# Shaping a nanobody against a phosphatase domain

The starting design was a nanobody set against a largely helical patch of its target, a tyrosine-specific protein phosphatase domain-containing protein from Hyphomicrobiales.

Target: MATQFNFPRPSMSLVVDDLPPFGVKLYVGDANAASDREMLESNDIAIVVNCAVNLDIDYAAGVGASEIASPHGPVRNYKLGLIDDAGNPDTMLLAGYYLLDGALHQQLPDRYTYPHRRRGNVLLHCRGGRSRSVILAALYIHIQLPDRFPTLDSAIGHLRVTRELHPDEWMETPKPMLIEAARYAAAWIQRIESDKHPAPQAVSSSR

Starting nanobody: QVQLQESGGGLVQAGGSLRLSCAASGNTSSIYFMGWYRQAPGKEREFVAAILSTGKIFYADSVKGRFTISRDNAKNTVYLQMNSLKPEDTAVYYCASDSLSYWGQGTQVTVSS

Structure prediction before any mutation:
Amino acid sequence: MATQFNFPRPSMSLVVDDLPPFGVKLYVGDANAASDREMLESNDIAIVVNCAVNLDIDYAAGVGASEIASPHGPVRNYKLGLIDDAGNPDTMLLAGYYLLDGALHQQLPDRYTYPHRRRGNVLLHCRGGRSRSVILAALYIHIQLPDRFPTLDSAIGHLRVTRELHPDEWMETPKPMLIEAARYAAAWIQRIESDKHPAPQAVSSSR
Amino acid sequence: QVQLQESGGGLVQAGGSLRLSCAASGNTSSIYFMGWYRQAPGKEREFVAAILSTGKIFYADSVKGRFTISRDNAKNTVYLQMNSLKPEDTAVYYCASDSLSYWGQGTQVTVSS
């Protein structure tokens, strides 16, 4: 599987600058970006989705007692621990879509035991920012921005360009089984959302 | 679904030229890229050239300056003009499209010294 890839790229890339409905920015990045507190702060990252089962980042570590009485770090951290290979249940990317959507829409209570309530930008990451976080981002923007990304394939293409993924690595970025899981998820998301938003009433004929 | 059909392979002397074609058929309205990969015996399939729907073009370093990729959108066809061919270019050349979900059957290119 993994050959050595000598293709430099930024640790974090802006995917969309006006994600509906709140107009926040969506980023995809690697473990270096997710670990860089200054980068997260300077880009107003408030939501982090860790797409890697084999990566843990402790955002509460290093929080001084004099600064915060709460156990929370500077970001809301959500984990969708995907394997970058076969072995994920078929519904895991479906769950990831709604985890991300929930993180964007949830309204935190105004209590000290909850992190800050300010909306901010979103980082999706894995270890390399090449496969797991890429496919979740592609799934999300395909569903949420259908005029710009009418197919999952077009969203994947956008992610490959914005993450500066070289075509020599495209056979592994994203992994084919993750693409298939995202197609499965997209079909289910469309059915779920159709049930929430019933088809328009039959159009009356005009005279 | 998209079907891809390559043509234009063959035997050529070193320093010669060939032009490969890849015609796409089926549901082509969603194609965001078309490109070429190649595989020599006993080696992994490697990238050669690609063109995105936006017009952005990529080349592998080993072919840059010698190969030219182009697209005829009206025909949904991509061309690979291969000049200054070397024995190292000997391979089966595969056309690929959209997330690498669709591949052609391949066309043999053999460059003799």

Numbering runs sequentially along each chain, not by an antibody scheme. All structures and binding outcomes here were computed, with nothing measured at the bench.

The binder's CDR3 lay across target D153, W170 and M171, with CDR1 alongside. Its framework residues Y37 and F47 met the target around P167.

## Round 1: L to F at position 52

The binder's L52, in CDR2, only grazed target V161. With F in place, the binder was predicted to underperform the running best. No reliable pose emerged, so contacts cannot explain why.

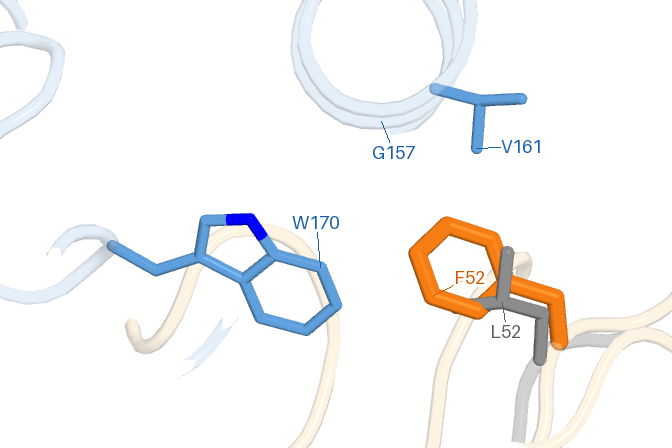
L to F at position 52 near G157, V161 and W170, with the old side chain gray, the new one orange and target residues blue. In every panel, a dashed line is a polar contact in that particular model; the description keeps to bonds found in a majority of the models.

## Round 2: Y to Q at position 32, S to M at position 101

In CDR1, Y32 rested on target D153, S154 and G157, while S101 in CDR3 hydrogen-bonded to target R183. The pair greatly weakened predicted affinity. The binder could not be placed confidently, and neither mutation can be singled out.

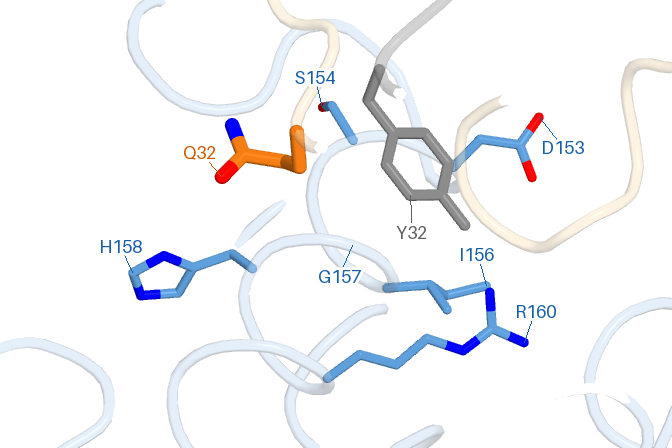
Y to Q at position 32, near target D153, S154 and G157.

## Round 3: L to I at position 100

CDR3's L100 sat against target W170 and M171. The computed verdict was probably a far worse binder, with no dependable pose. Isoleucine is just as greasy but branches nearer the backbone, so shape may matter here.

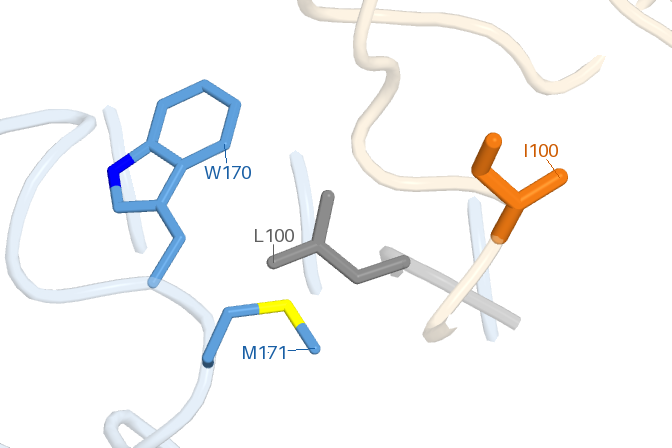
L to I at position 100, near target W170 and M171.

## Round 4: Y to E at position 32, F to A at position 33

Y32 lay on the target helix at D153, S154 and G157, and its neighbor F33 touched target W170. With both mutations, the binder was predicted to far outperform the running best, and replaced it.

The pose shifted. E32 hydrogen-bonded to target H158 and touched V161, A33 still reached W170, and the binder's K56 gained a salt bridge to target E164. The binder's D98 left the like-charged target D153. Shedding two rings perhaps allowed a better seating, though neither mutation was tested alone.

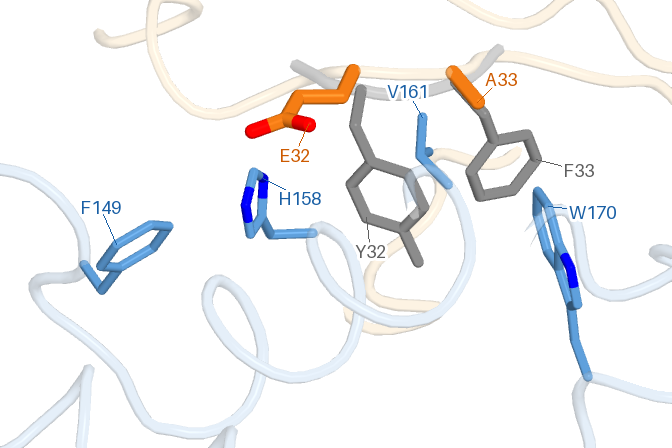
Y to E at position 32 and F to A at position 33 near target H158, V161 and W170, with the old binder laid onto the new pose.

## Round 5: L to Q at position 100, S to M at position 101

L100 now nestled against target R160, W170 and M171, and S101 hydrogen-bonded to target D153. Predicted affinity fell sharply. Q100 held no steady contact, and M101 touched W170 instead of D153. Losing either the greasy anchor or the hydrogen bond could be responsible.

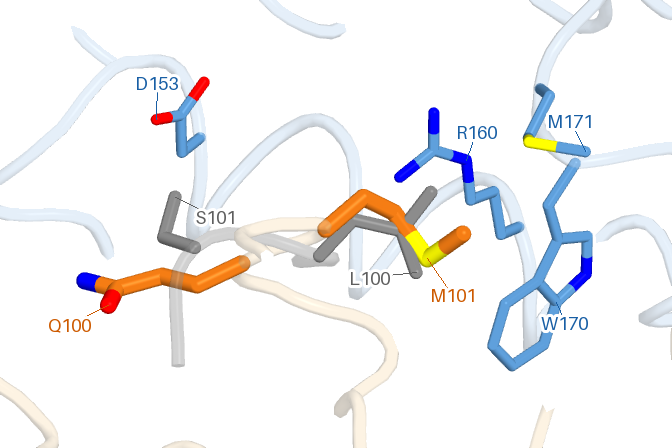
L to Q at position 100 and S to M at position 101, near target D153, R160, W170 and M171.

## Round 6: D to E at position 98

CDR3's D98 touched target G157, V161 and W170, with a backbone hydrogen bond to R160. The model rated this probably a better binder, and it became the running best. E98 kept the same partners, so the contacts leave the gain unexplained. Its extra methylene may simply fit more comfortably.

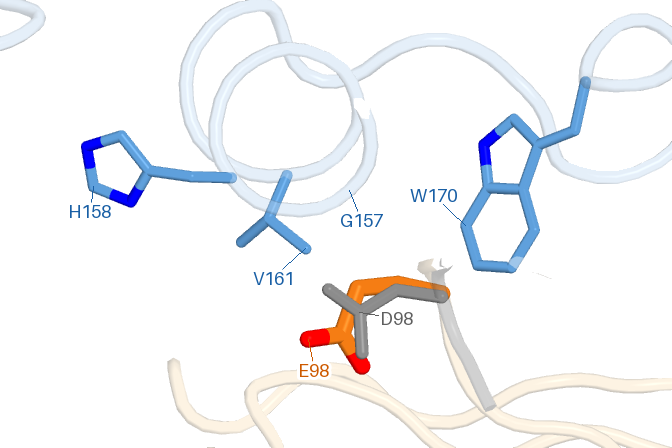
D to E at position 98, near target G157, V161 and W170.

## Round 7: E to N at position 98, L to F at position 100

E98 and L100 both contacted target R160 and W170. With the pair replaced, the binder was predicted to fall far short of the running best. No convincing pose remained to show whether the shorter amide or the bulkier ring mattered more.

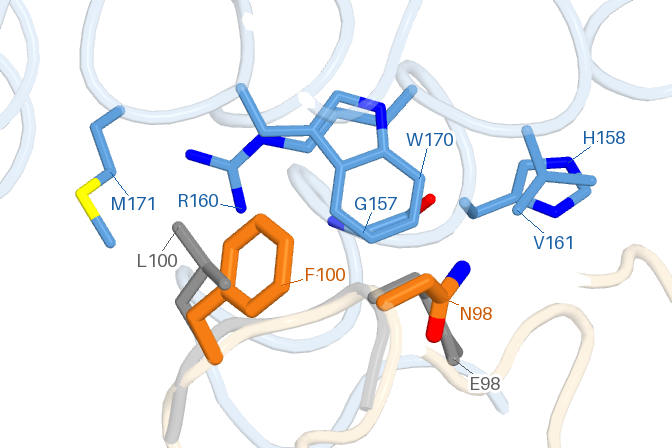
E to N at position 98 and L to F at position 100 near target R160, W170 and M171, with the variant laid onto the earlier pose.

## Round 8: S to N at position 99, S to K at position 101

Both CDR3 serines met target D153, and S99 also made a backbone hydrogen bond to target R160. The mutations weakened computed affinity considerably. N99 lost that bond. K101 formed a salt bridge with D153 but sat near the positive target R183, which may have offset the attraction.

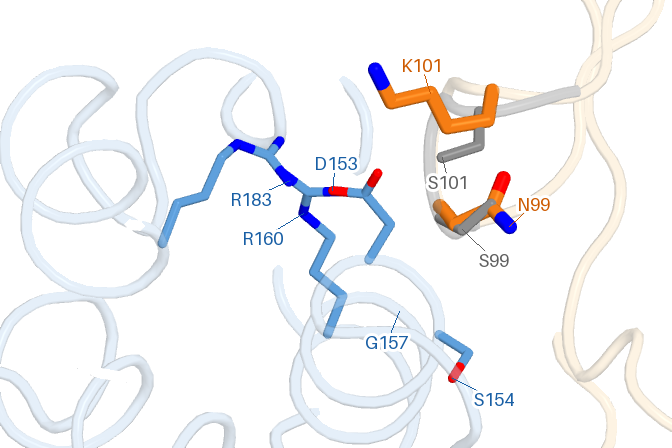
S to N at position 99 and S to K at position 101, near target D153, R160 and R183.

## Round 9: F to Y at position 58, E to N at position 98

CDR2's F58 leaned on target H166 and P167, while E98 spanned G157, V161 and W170. The prediction pointed to a probably much worse binder. Y58 kept its partners, but N98 lost V161 and W170, suggesting too short a reach. The binder's polar links from E32 to H158 and K56 to E164 also disappeared.

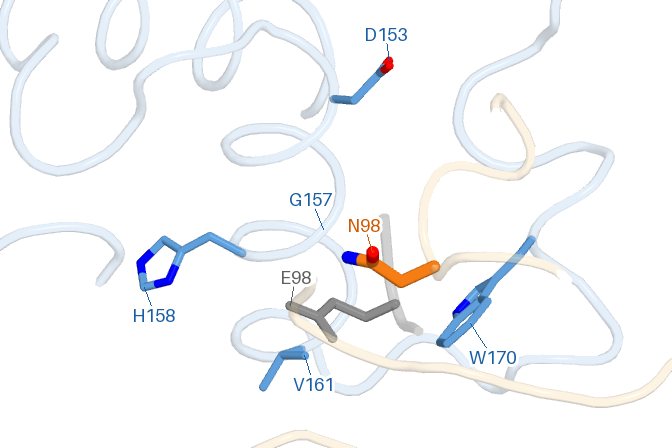
E to N at position 98, near target G157, V161 and W170.

## Round 10: L to Y at position 52

L52 by now rested on target V161. With Y in place, the binder was predicted to trail the running best. Yet Y52 added contact with target P167 and hydrogen bonds to W170 and the L165 backbone. The contacts do not explain the loss, although both rings tried here fared worse than leucine.

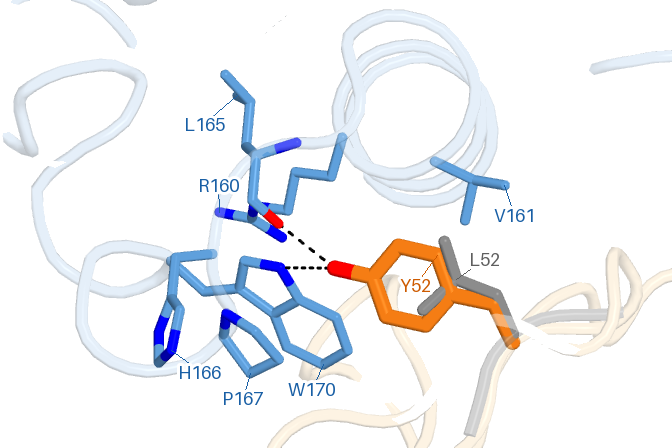
L to Y at position 52, near target V161, L165, P167 and W170.

## Round 11: F to M at position 58

F58 covered target H166 and P167. The mutation lowered predicted affinity. M58 held only P167, and the binder's A33 and L52 lost their contacts. A flexible chain probably covers this surface less well than a flat ring.

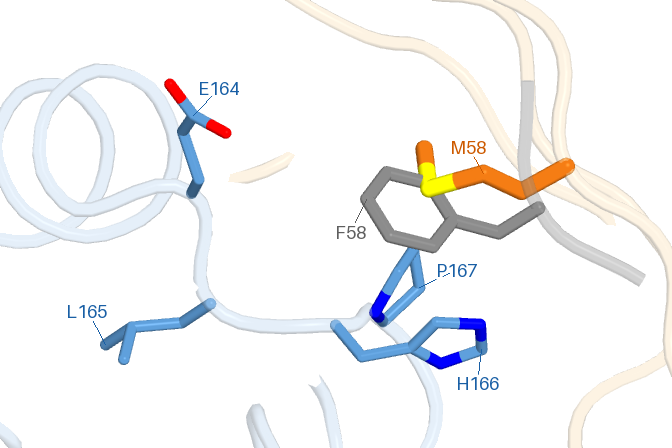
F to M at position 58, near target H166 and P167.

## Round 12: A to P at position 50, F to V at position 58

In CDR2, A50 and F58 both touched target P167. This was probably a far worse binder, according to the model. The pose moved, P50 met W170 instead, V58 scarcely reached P167, and E32 let go of target H158 and V161. Loosening the hold on P167 plausibly unseated the binder.

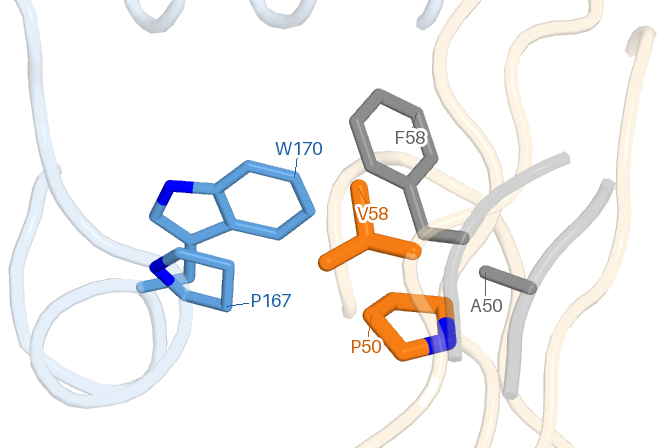
A to P at position 50 and F to V at position 58 near target P167 and W170, with the old binder laid onto the new pose.

## Round 13: F to L at position 58, S to G at position 97

F58 lay against target H166 and P167, while CDR3's S97 just brushed W170. With these mutations, the binder was predicted to underperform the running best. Both positions kept their partners, but the salt bridge from K56 to target E164 vanished. Either the missing ring or glycine's flexibility could have contributed.

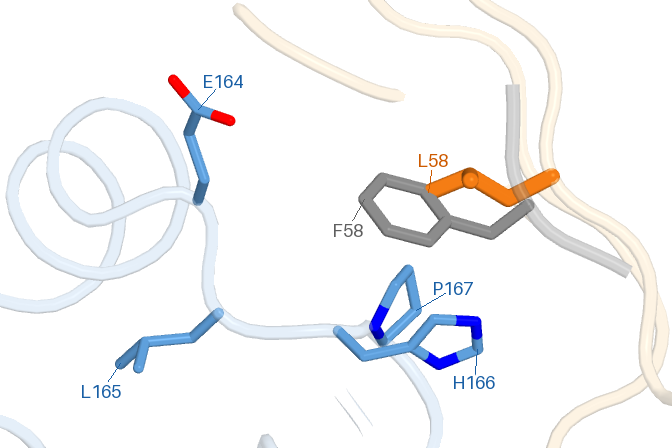
F to L at position 58, near target E164, H166 and P167.

## Round 14: L to V at position 100

L100 was seated against target R160, W170 and M171. Predicted affinity dropped steeply. V100 only skimmed all three. Together with the isoleucine result, this suggests the site needs leucine's particular reach and branching.

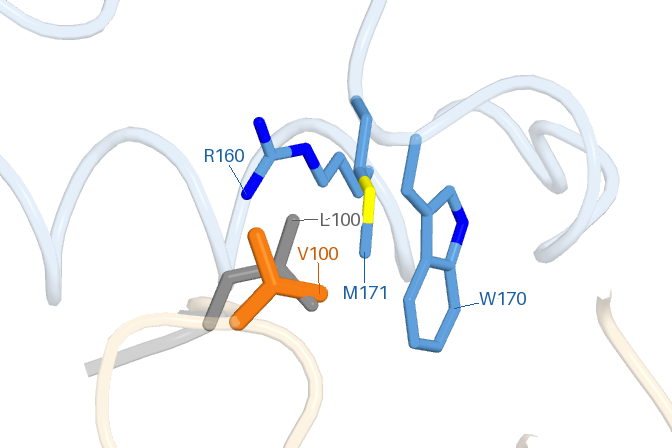
L to V at position 100, near target R160, W170 and M171.

## Round 15: F to Y at position 58, S to Q at position 99

F58 sat on target H166 and P167, and S99 touched D153 while bonding through the backbone to R160. The computed result was probably a better binder, and it became the running best.

Y58 kept the ring contacts. Q99 kept serine's partners and added target S154, and the binder's R45 gained contact with target M171. Glutamine's reach may have helped, but the credit belongs to the pair.

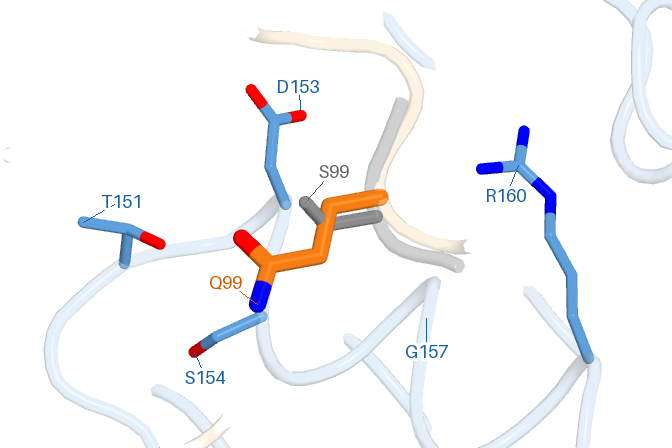
S to Q at position 99, near target D153, S154 and R160.

## Round 16: S to F at position 30, Y to W at position 58

CDR1's S30 had no lasting target contact, and Y58 covered H166 and P167. With both replaced, the binder was predicted to lag the running best. F30 reached target R148 and P150, and W58 kept tyrosine's partners, so the contacts offer no explanation.

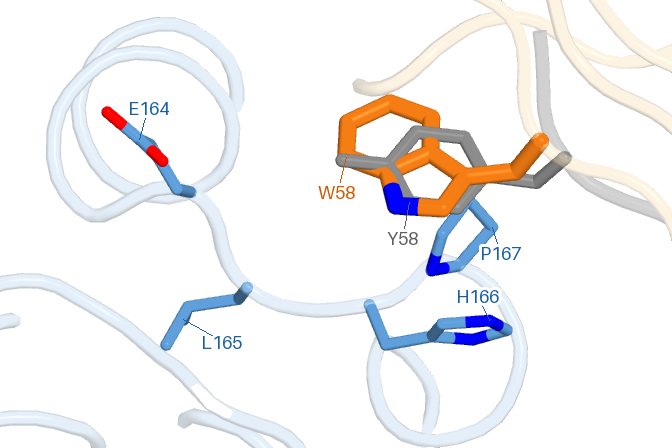
Y to W at position 58, near target H166 and P167.

## Round 17: Q to Y at position 99

Q99 lay along target D153 and S154, with its backbone bond to R160. The mutation greatly weakened predicted affinity and left no trustworthy pose. A rigid ring may be too bulky against this helix.

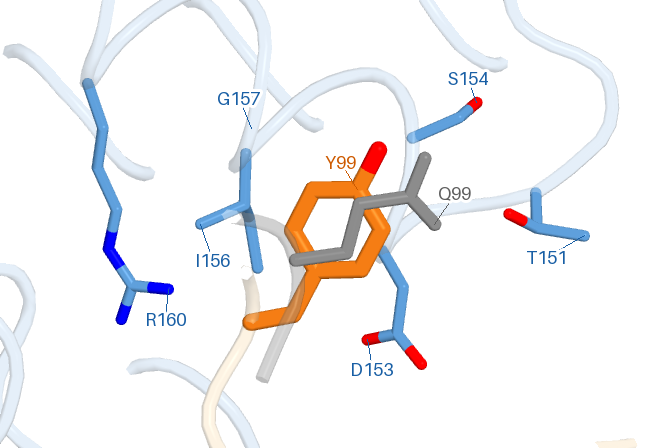
Q to Y at position 99, near target D153, S154 and R160.

## The best design and what the target wants

The best design came from round 15, carrying E32, A33, Y58, E98 and Q99. It was predicted to bind far better than the start, with a confidently modelled interface.

Final nanobody: QVQLQESGGGLVQAGGSLRLSCAASGNTSSIEAMGWYRQAPGKEREFVAAILSTGKIYYADSVKGRFTISRDNAKNTVYLQMNSLKPEDTAVYYCASEQLSYWGQGTQVTVSS

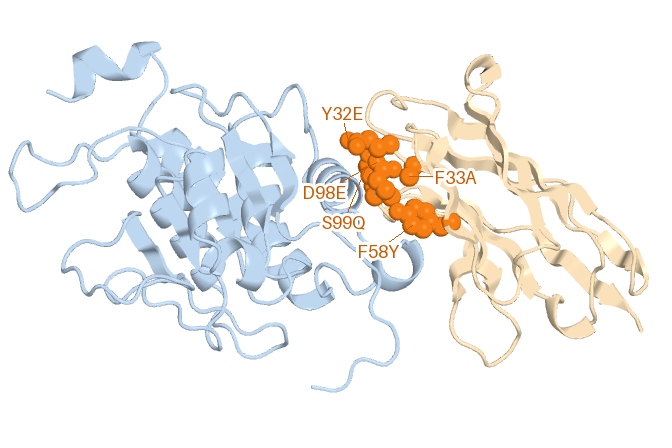
The final complex, with the target pale blue, the binder pale orange and side chains that differ from the start as orange spheres.

The predictions favor a closely fitted CDR3. Position 100 wants leucine against target R160, W170 and M171, and position 98 wants glutamate across G157, V161 and W170. Glutamine suits position 99 beside target D153 and S154, and serine remained the best option tried at 101.

Around target H166 and P167, they favor F or Y at binder position 58, supported by F47 and A50. The binder's Y37, R45 and W103 cover target M171. In CDR1, they favor the pairing of E32, bonded to target H158, with a small A33.

The predictions argue against replacing L100, putting rings at 52 or 99, or giving up the ring at 58. Extra contacts alone were a poor guide: several variants gained them and were still predicted to bind worse.